Researcher: The target is a putative translation initiation inhibitor of the YjgF family, from Alphaproteobacteria, and the binder is a nanobody.

Target sequence: MTIDLIETAEAALPLGHYSQAAAHRGTLYLSGILPVALDGDTLAVRPFDEQVDLVLAHAGAILSKAGATVADIVKVSIYMTDISNWTSFDARYARFVGNHRPARAVIPVPALHHGFDVEIELIAAVKG

Starting design: EVQLVESGGGLVQAGGSLRLSCVASGISLDYYYLAWYRQPPGNERDWVATIFGSYTAYADSVKGRFTVSRDNAKNTLYLQMNSLEPEDTATYYCWDLRYNIWGQGTLVTVSS

How does the nanobody sit?

Modeller: All structures and binding effects here are computed predictions rather than measurements. Numbering runs sequentially along each chain, with no antibody scheme.

The nanobody covers a mostly helical surface. In CDR1, Asp30 forms a salt bridge with target Arg95, Tyr31 hydrogen-bonds to target Asp53, and Tyr33 lies over target Ala57 and Gly60. CDR2 contributes Phe52, Ser54 and Tyr55 around target Asp53 and Ala57, while Leu97 in CDR3 meets target Gly60, Val70 and Phe96. Framework residues Tyr37 and Trp47 rest against target Glu10.

Researcher: Each replacement is in the binder and is judged against the parent, the best design so far. Does phenylalanine 52 to arginine enhance binding?

Modeller: No, it sharply reduces predicted binding. The ring lies against target Asp53, Leu56, Ala57 and Phe96, whereas the arginine variant cannot be placed reliably. A flexible, charged side chain probably suits this largely nonpolar patch poorly.

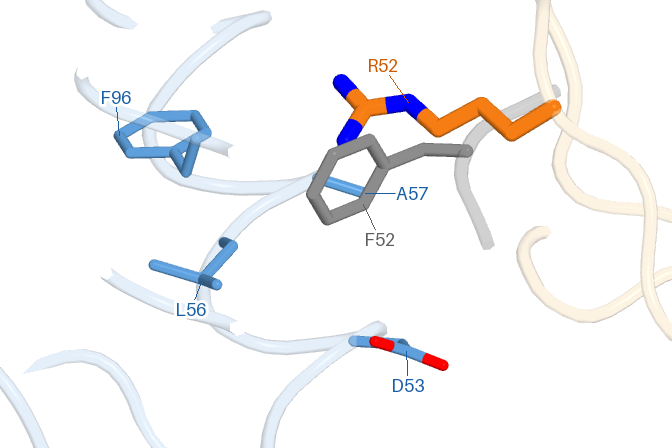
Phenylalanine 52 to arginine beside target Asp53, Leu56, Ala57 and Phe96, with the old side chain gray, the new one orange and target residues blue. Dashes in these pictures mark polar contacts in a single prediction; the description keeps to bonds found in a majority of the models.

Researcher: Is tyrosine 33 to leucine an upgrade over the parent?

Modeller: Yes, a large predicted upgrade, and it is carried forward. Leucine keeps the packing against target Ala57 and Gly60 but gives up a hydrogen bond to the backbone of target Ala61. A smaller hydrophobic group may fit this stretch of helix more comfortably, though the contacts alone don't explain the gain.

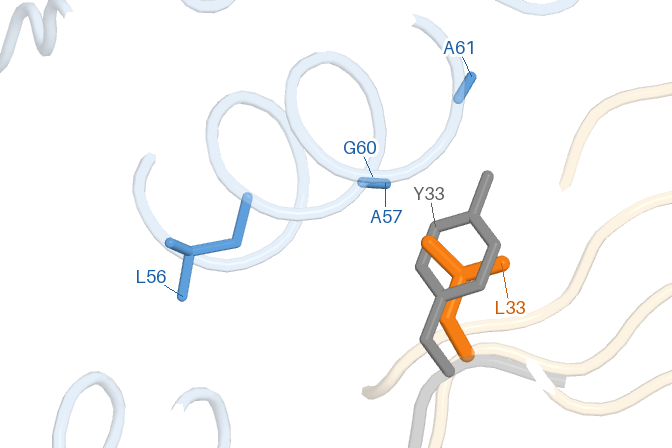
Tyrosine 33 to leucine, with target Leu56, Ala57, Gly60 and Ala61.

Researcher: Where does a variant combining aspartate 30 to glutamate, phenylalanine 52 to tryptophan and leucine 97 to methionine land?

Modeller: Far below the parent in the predictions. The original residues supply the salt bridge to target Arg95 and packing around target Phe96, and no dependable arrangement emerges with their replacements. Longer or bulkier side chains may spoil the fit, but their effects can't be separated here.

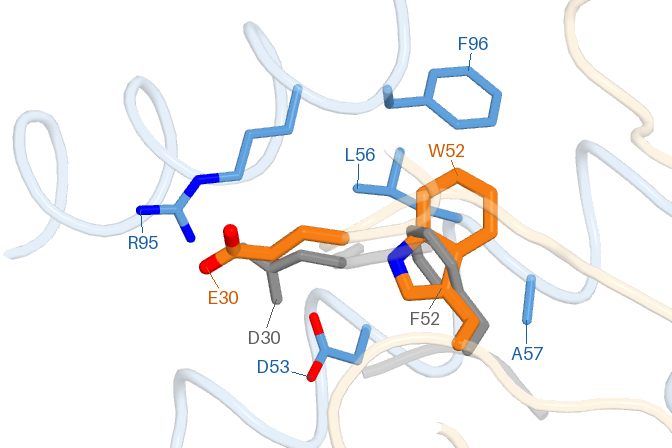
Phenylalanine 52 to tryptophan and aspartate 30 to glutamate, with target Asp53, Leu56, Arg95 and Phe96.

Researcher: Summarise the consequence of tyrosine 31 to aspartate, serine 54 to asparagine and arginine 98 to isoleucine together.

Modeller: Greatly reduced predicted binding. In the parent, Tyr31 and Ser54 hydrogen-bond to target Asp53, and Arg98 to the backbone of target Arg95. The variant's position is uncertain, perhaps because several polar anchors change at once.

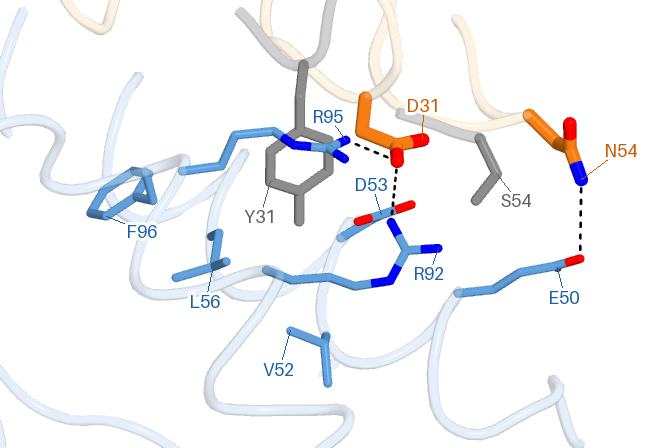
Tyrosine 31 to aspartate and serine 54 to asparagine, with target Asp53, Arg92 and Arg95.

Researcher: Does aspartate 30 to glutamate alone leave binding intact?

Modeller: No, it severely impairs modelled binding. The salt bridge to target Arg95 dwindles to a glancing contact, although binder Arg98 now meets target Val70. The charge is unchanged, so the extra methylene probably misplaces the carboxylate.

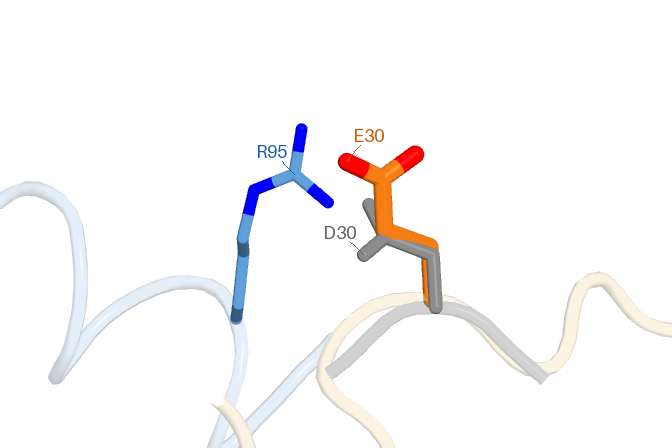
Aspartate 30 to glutamate, with target Arg95.

Researcher: Do aspartate 30 to glutamate, leucine 33 to tyrosine and alanine 57 to serine make a weaker binder?

Modeller: Yes, it is predicted to be far weaker, with no trustworthy placement. Glutamate 30 and tyrosine 33 each fare poorly in single comparisons, which could account for this. The binder's own Ala57 only grazes target Leu38, and serine's effect there is unknown.

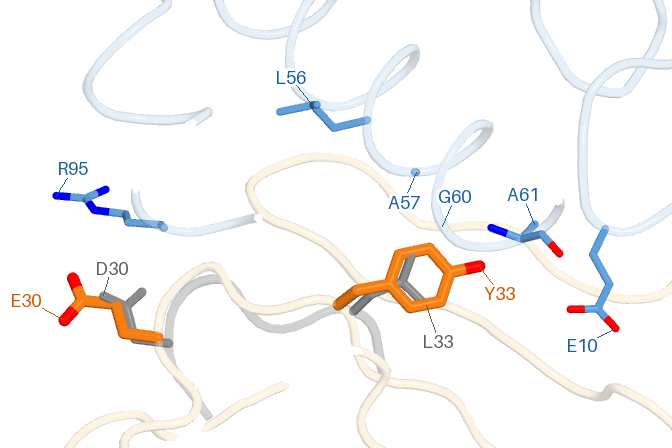
Leucine 33 to tyrosine and aspartate 30 to glutamate, with target Ala57, Gly60, Ala61 and Arg95.

Researcher: Does arginine 98 to glutamine enhance binding?

Modeller: Yes, it enhances predicted binding, and this becomes the parent. Arginine's hydrogen bond to the backbone of target Arg95 gives way to one with the backbone of target Phe96. Glutamine also nestles against target Val70 and Phe96, and its main chain bonds to that of Val70. Binder Tyr99 reaches target Val70 too, while binder Trp95 loses target Ser64 and binder Leu97 loses target Gly60 and Val70. The shorter, neutral side chain seems to let CDR3 settle differently.

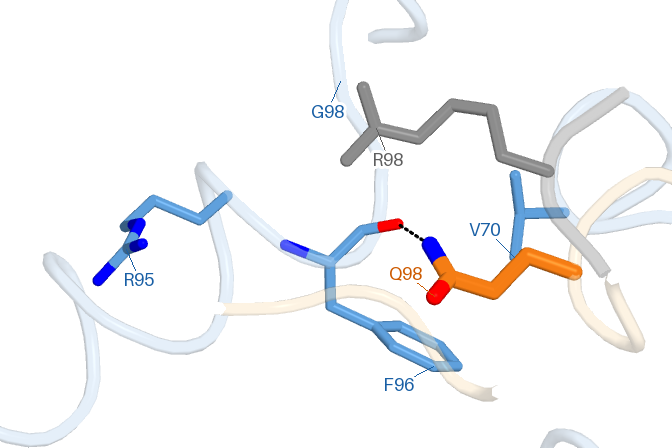
Arginine 98 to glutamine, with target Val70, Arg95 and Phe96.

Researcher: Is tyrosine 31 to aspartate an upgrade?

Modeller: No, a large predicted downgrade. Tyrosine hydrogen-bonds to target Asp53 and lies against it and target Arg92 and Arg95. Aspartate reaches only Arg95, albeit with a salt bridge, and binder Leu33 loses target Gly60. An added charge pair apparently cannot replace the ring's broad coverage.

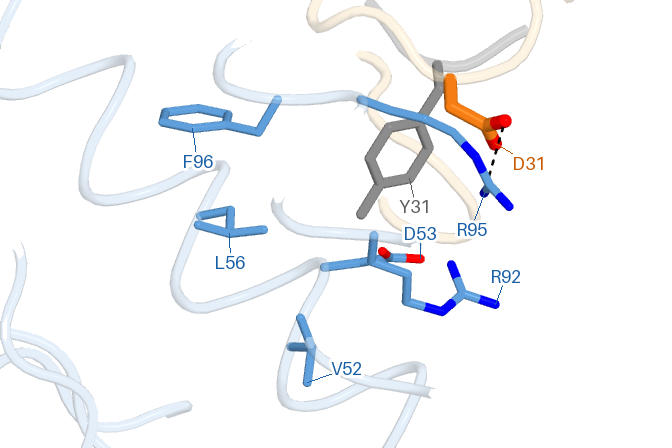
Tyrosine 31 to aspartate, with target Asp53, Arg92 and Arg95.

Researcher: Where does aspartate 30 to glutamate land now that the parent carries Gln98?

Modeller: Far below it in predicted binding. The salt bridge to target Arg95 again disappears, and binder Tyr31 also loses its hydrogen bond and packing with target Asp53. This suggests that the shorter acid helps position its neighbour.

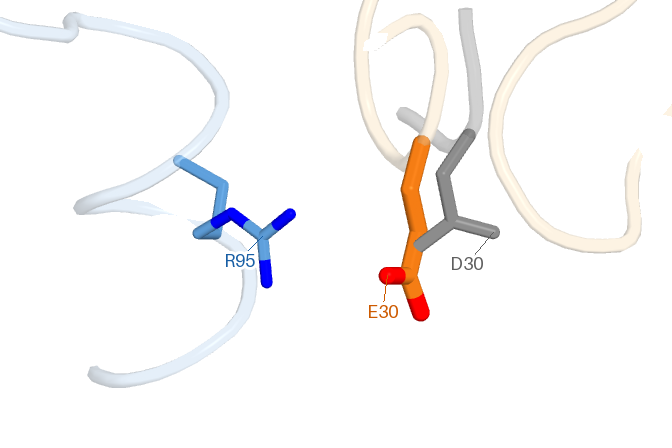
Aspartate 30 to glutamate beside target Arg95.

Researcher: Summarise the binding consequence of leucine 29 to isoleucine.

Modeller: Reduced binding, by the prediction. Neither residue touches the target consistently, though binder Ala57 loses contact with target Leu38. Branching nearer the backbone might reshape CDR1, but the contacts leave the cause open.

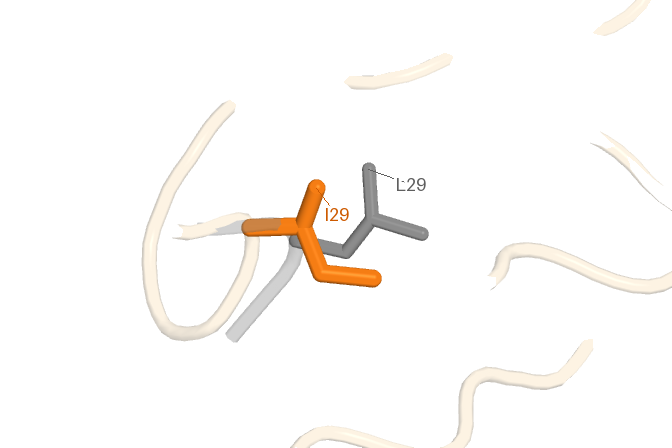
Leucine 29 to isoleucine, with no target residue near enough to draw.

Researcher: Do serine 54 to glycine, leucine 97 to phenylalanine and tyrosine 99 to leucine leave binding intact?

Modeller: Yes, and they improve predicted binding, so all three enter the parent. Where Leu97 rests only on target Ser64, phenylalanine spans target Gly60, Leu63, Ser64, Thr69, Val70 and Phe96. Gly54 keeps the backbone hydrogen bond to target Asp53 without serine's side-chain bond. Leu99 lacks tyrosine's contact with target Val70, and binder Gln98 loses its hydrogen bonds. The ring's packing plausibly outweighs these losses, but this variant doesn't isolate it.

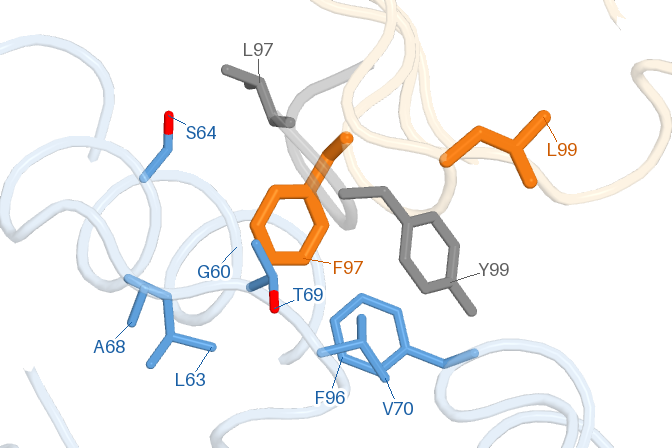
Leucine 97 to phenylalanine and tyrosine 99 to leucine, with target Gly60, Leu63, Ser64, Val70 and Phe96.

Researcher: Does serine 28 to aspartate make this a weaker binder?

Modeller: No, computed binding is about the same, and the parent keeps serine. Neither side chain makes lasting contact with the target, which may explain the tolerance. Binder Asp30 gains a backbone hydrogen bond to target Arg95 without evident benefit.

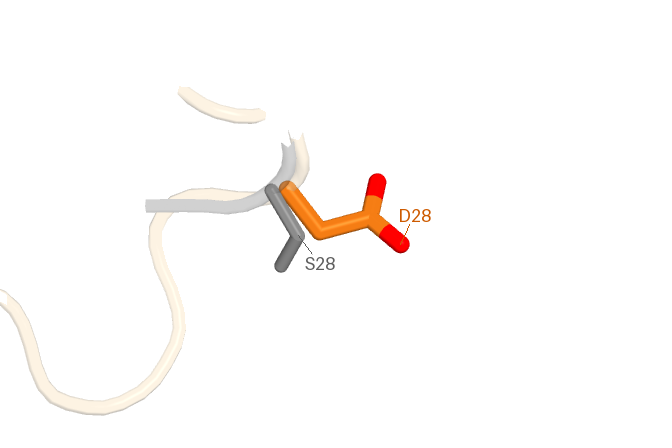
Serine 28 to aspartate, with no target residue close enough to show.

Researcher: Does tyrosine 31 to aspartate enhance binding in this parent?

Modeller: No, it reduces predicted binding. Aspartate touches target Arg95 but gives up tyrosine's contacts with target Asp53 and Arg92, and binder Asp30 loses its salt bridge. The adjacent acids may interfere with each other around the same arginine.

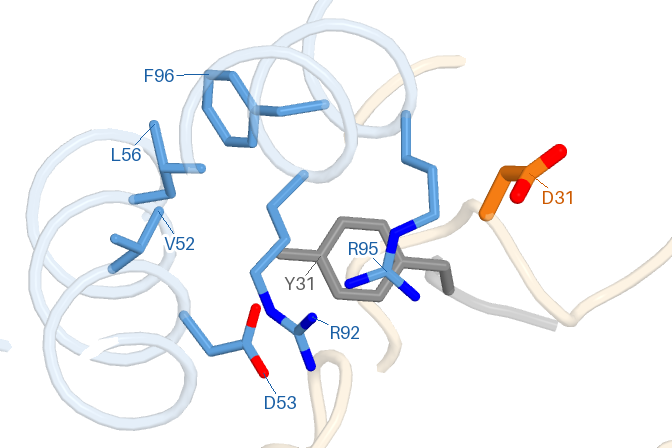
Tyrosine 31 to aspartate among target Asp53, Leu56, Arg92 and Arg95.

Researcher: Is combining aspartate 30 to glutamate, glycine 54 to serine and phenylalanine 97 to leucine an upgrade?

Modeller: No, a steep predicted downgrade. Serine restores a hydrogen bond to target Asp53, but glutamate loses target Arg95, and leucine loses target Leu63, Ser64 and Thr69. Binder Tyr31 also separates from target Asp53 and Arg92. Losses in both CDR1 and CDR3 probably contribute.

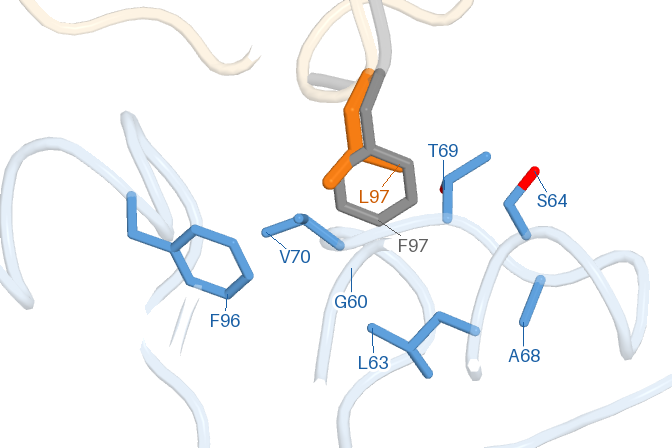
Phenylalanine 97 to leucine within the combined variant, with target Leu63, Ser64, Thr69 and Val70.

Researcher: Where does phenylalanine 97 to leucine land by itself?

Modeller: Far below the parent, the predictions say. The ring's wide contact shrinks to target Ser64 alone, and binder Gln98 regaining its bond to the backbone of target Phe96 doesn't compensate. This isolates position 97, and suggests that a broad, flat side chain fills the site better than a smaller branched one.

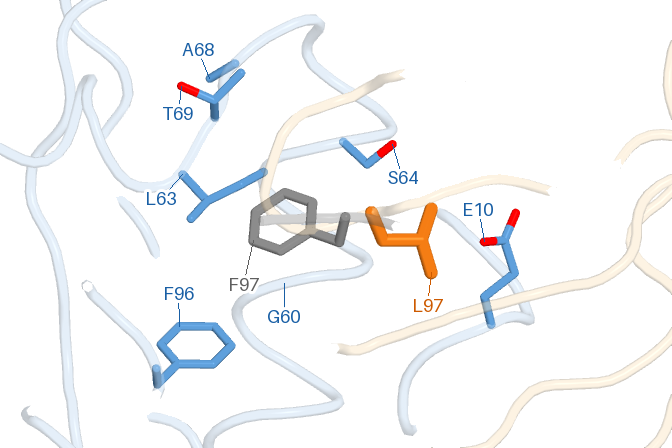
Phenylalanine 97 to leucine, with target Gly60, Leu63, Ser64, Thr69 and Phe96.

Researcher: Summarise the consequence of aspartate 30 to methionine, glycine 54 to aspartate and phenylalanine 97 to leucine.

Modeller: Greatly reduced predicted binding. Uncharged methionine cannot form the salt bridge to target Arg95, and leucine retains only target Gly60 and Ser64. Asp54 keeps the backbone bond to target Asp53 but brings a like charge beside it, while binder Tyr31 loses target Asp53 and Arg92. Any of these could contribute.

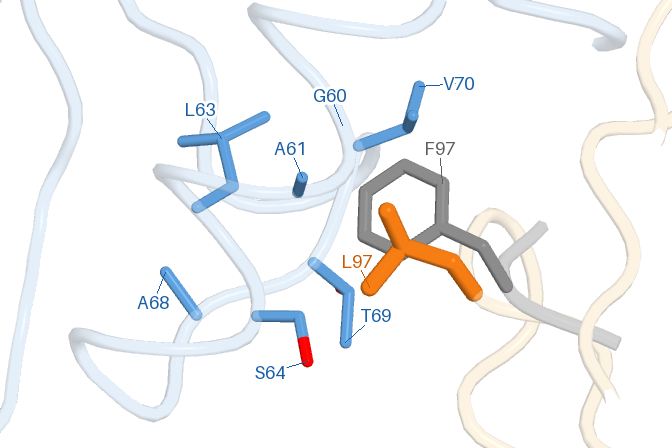
Phenylalanine 97 to leucine within this variant, with target Gly60, Leu63, Ser64 and Val70.

Researcher: Which design is best overall?

Modeller: The one carrying tyrosine 33 to leucine, serine 54 to glycine, leucine 97 to phenylalanine, arginine 98 to glutamine and tyrosine 99 to leucine. It is predicted to bind far better than the start, with a confidently modelled interface.

Final design: EVQLVESGGGLVQAGGSLRLSCVASGISLDYYLLAWYRQPPGNERDWVATIFGGYTAYADSVKGRFTVSRDNAKNTLYLQMNSLEPEDTATYYCWDFQLNIWGQGTLVTVSS

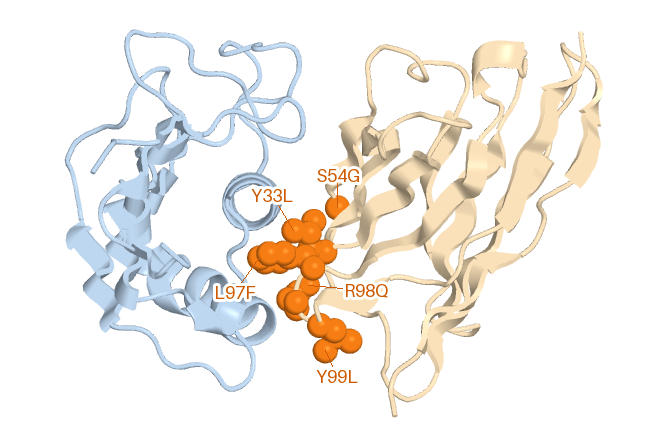
The final complex, with the target pale blue, the binder pale orange and side chains that differ from the start as orange spheres.

Researcher: What does this target want from a binder?

Modeller: In CDR1, the predictions favor a short acid, Asp30, facing target Arg95, with Tyr31 spanning target Asp53, Arg92 and Arg95, and a compact hydrophobic Leu33 over target Ala57 and Gly60. They favor phenylalanine at binder position 52, against target Leu56 and Phe96, and at 97, between the target's helix and its Val70 loop. Neutral glutamine is preferred to arginine at binder position 98. Binder Gly54 and Leu99 are accommodated, though neither has a separately established benefit.

On the binder, the predictions argue against glutamate at 30, aspartate at 31, tyrosine at 33, arginine at 52, leucine at 97 and isoleucine at 29, even though that last position has no consistent target contact. An acid at 54, beside target Asp53, is also suspect, although it appears only alongside other replacements.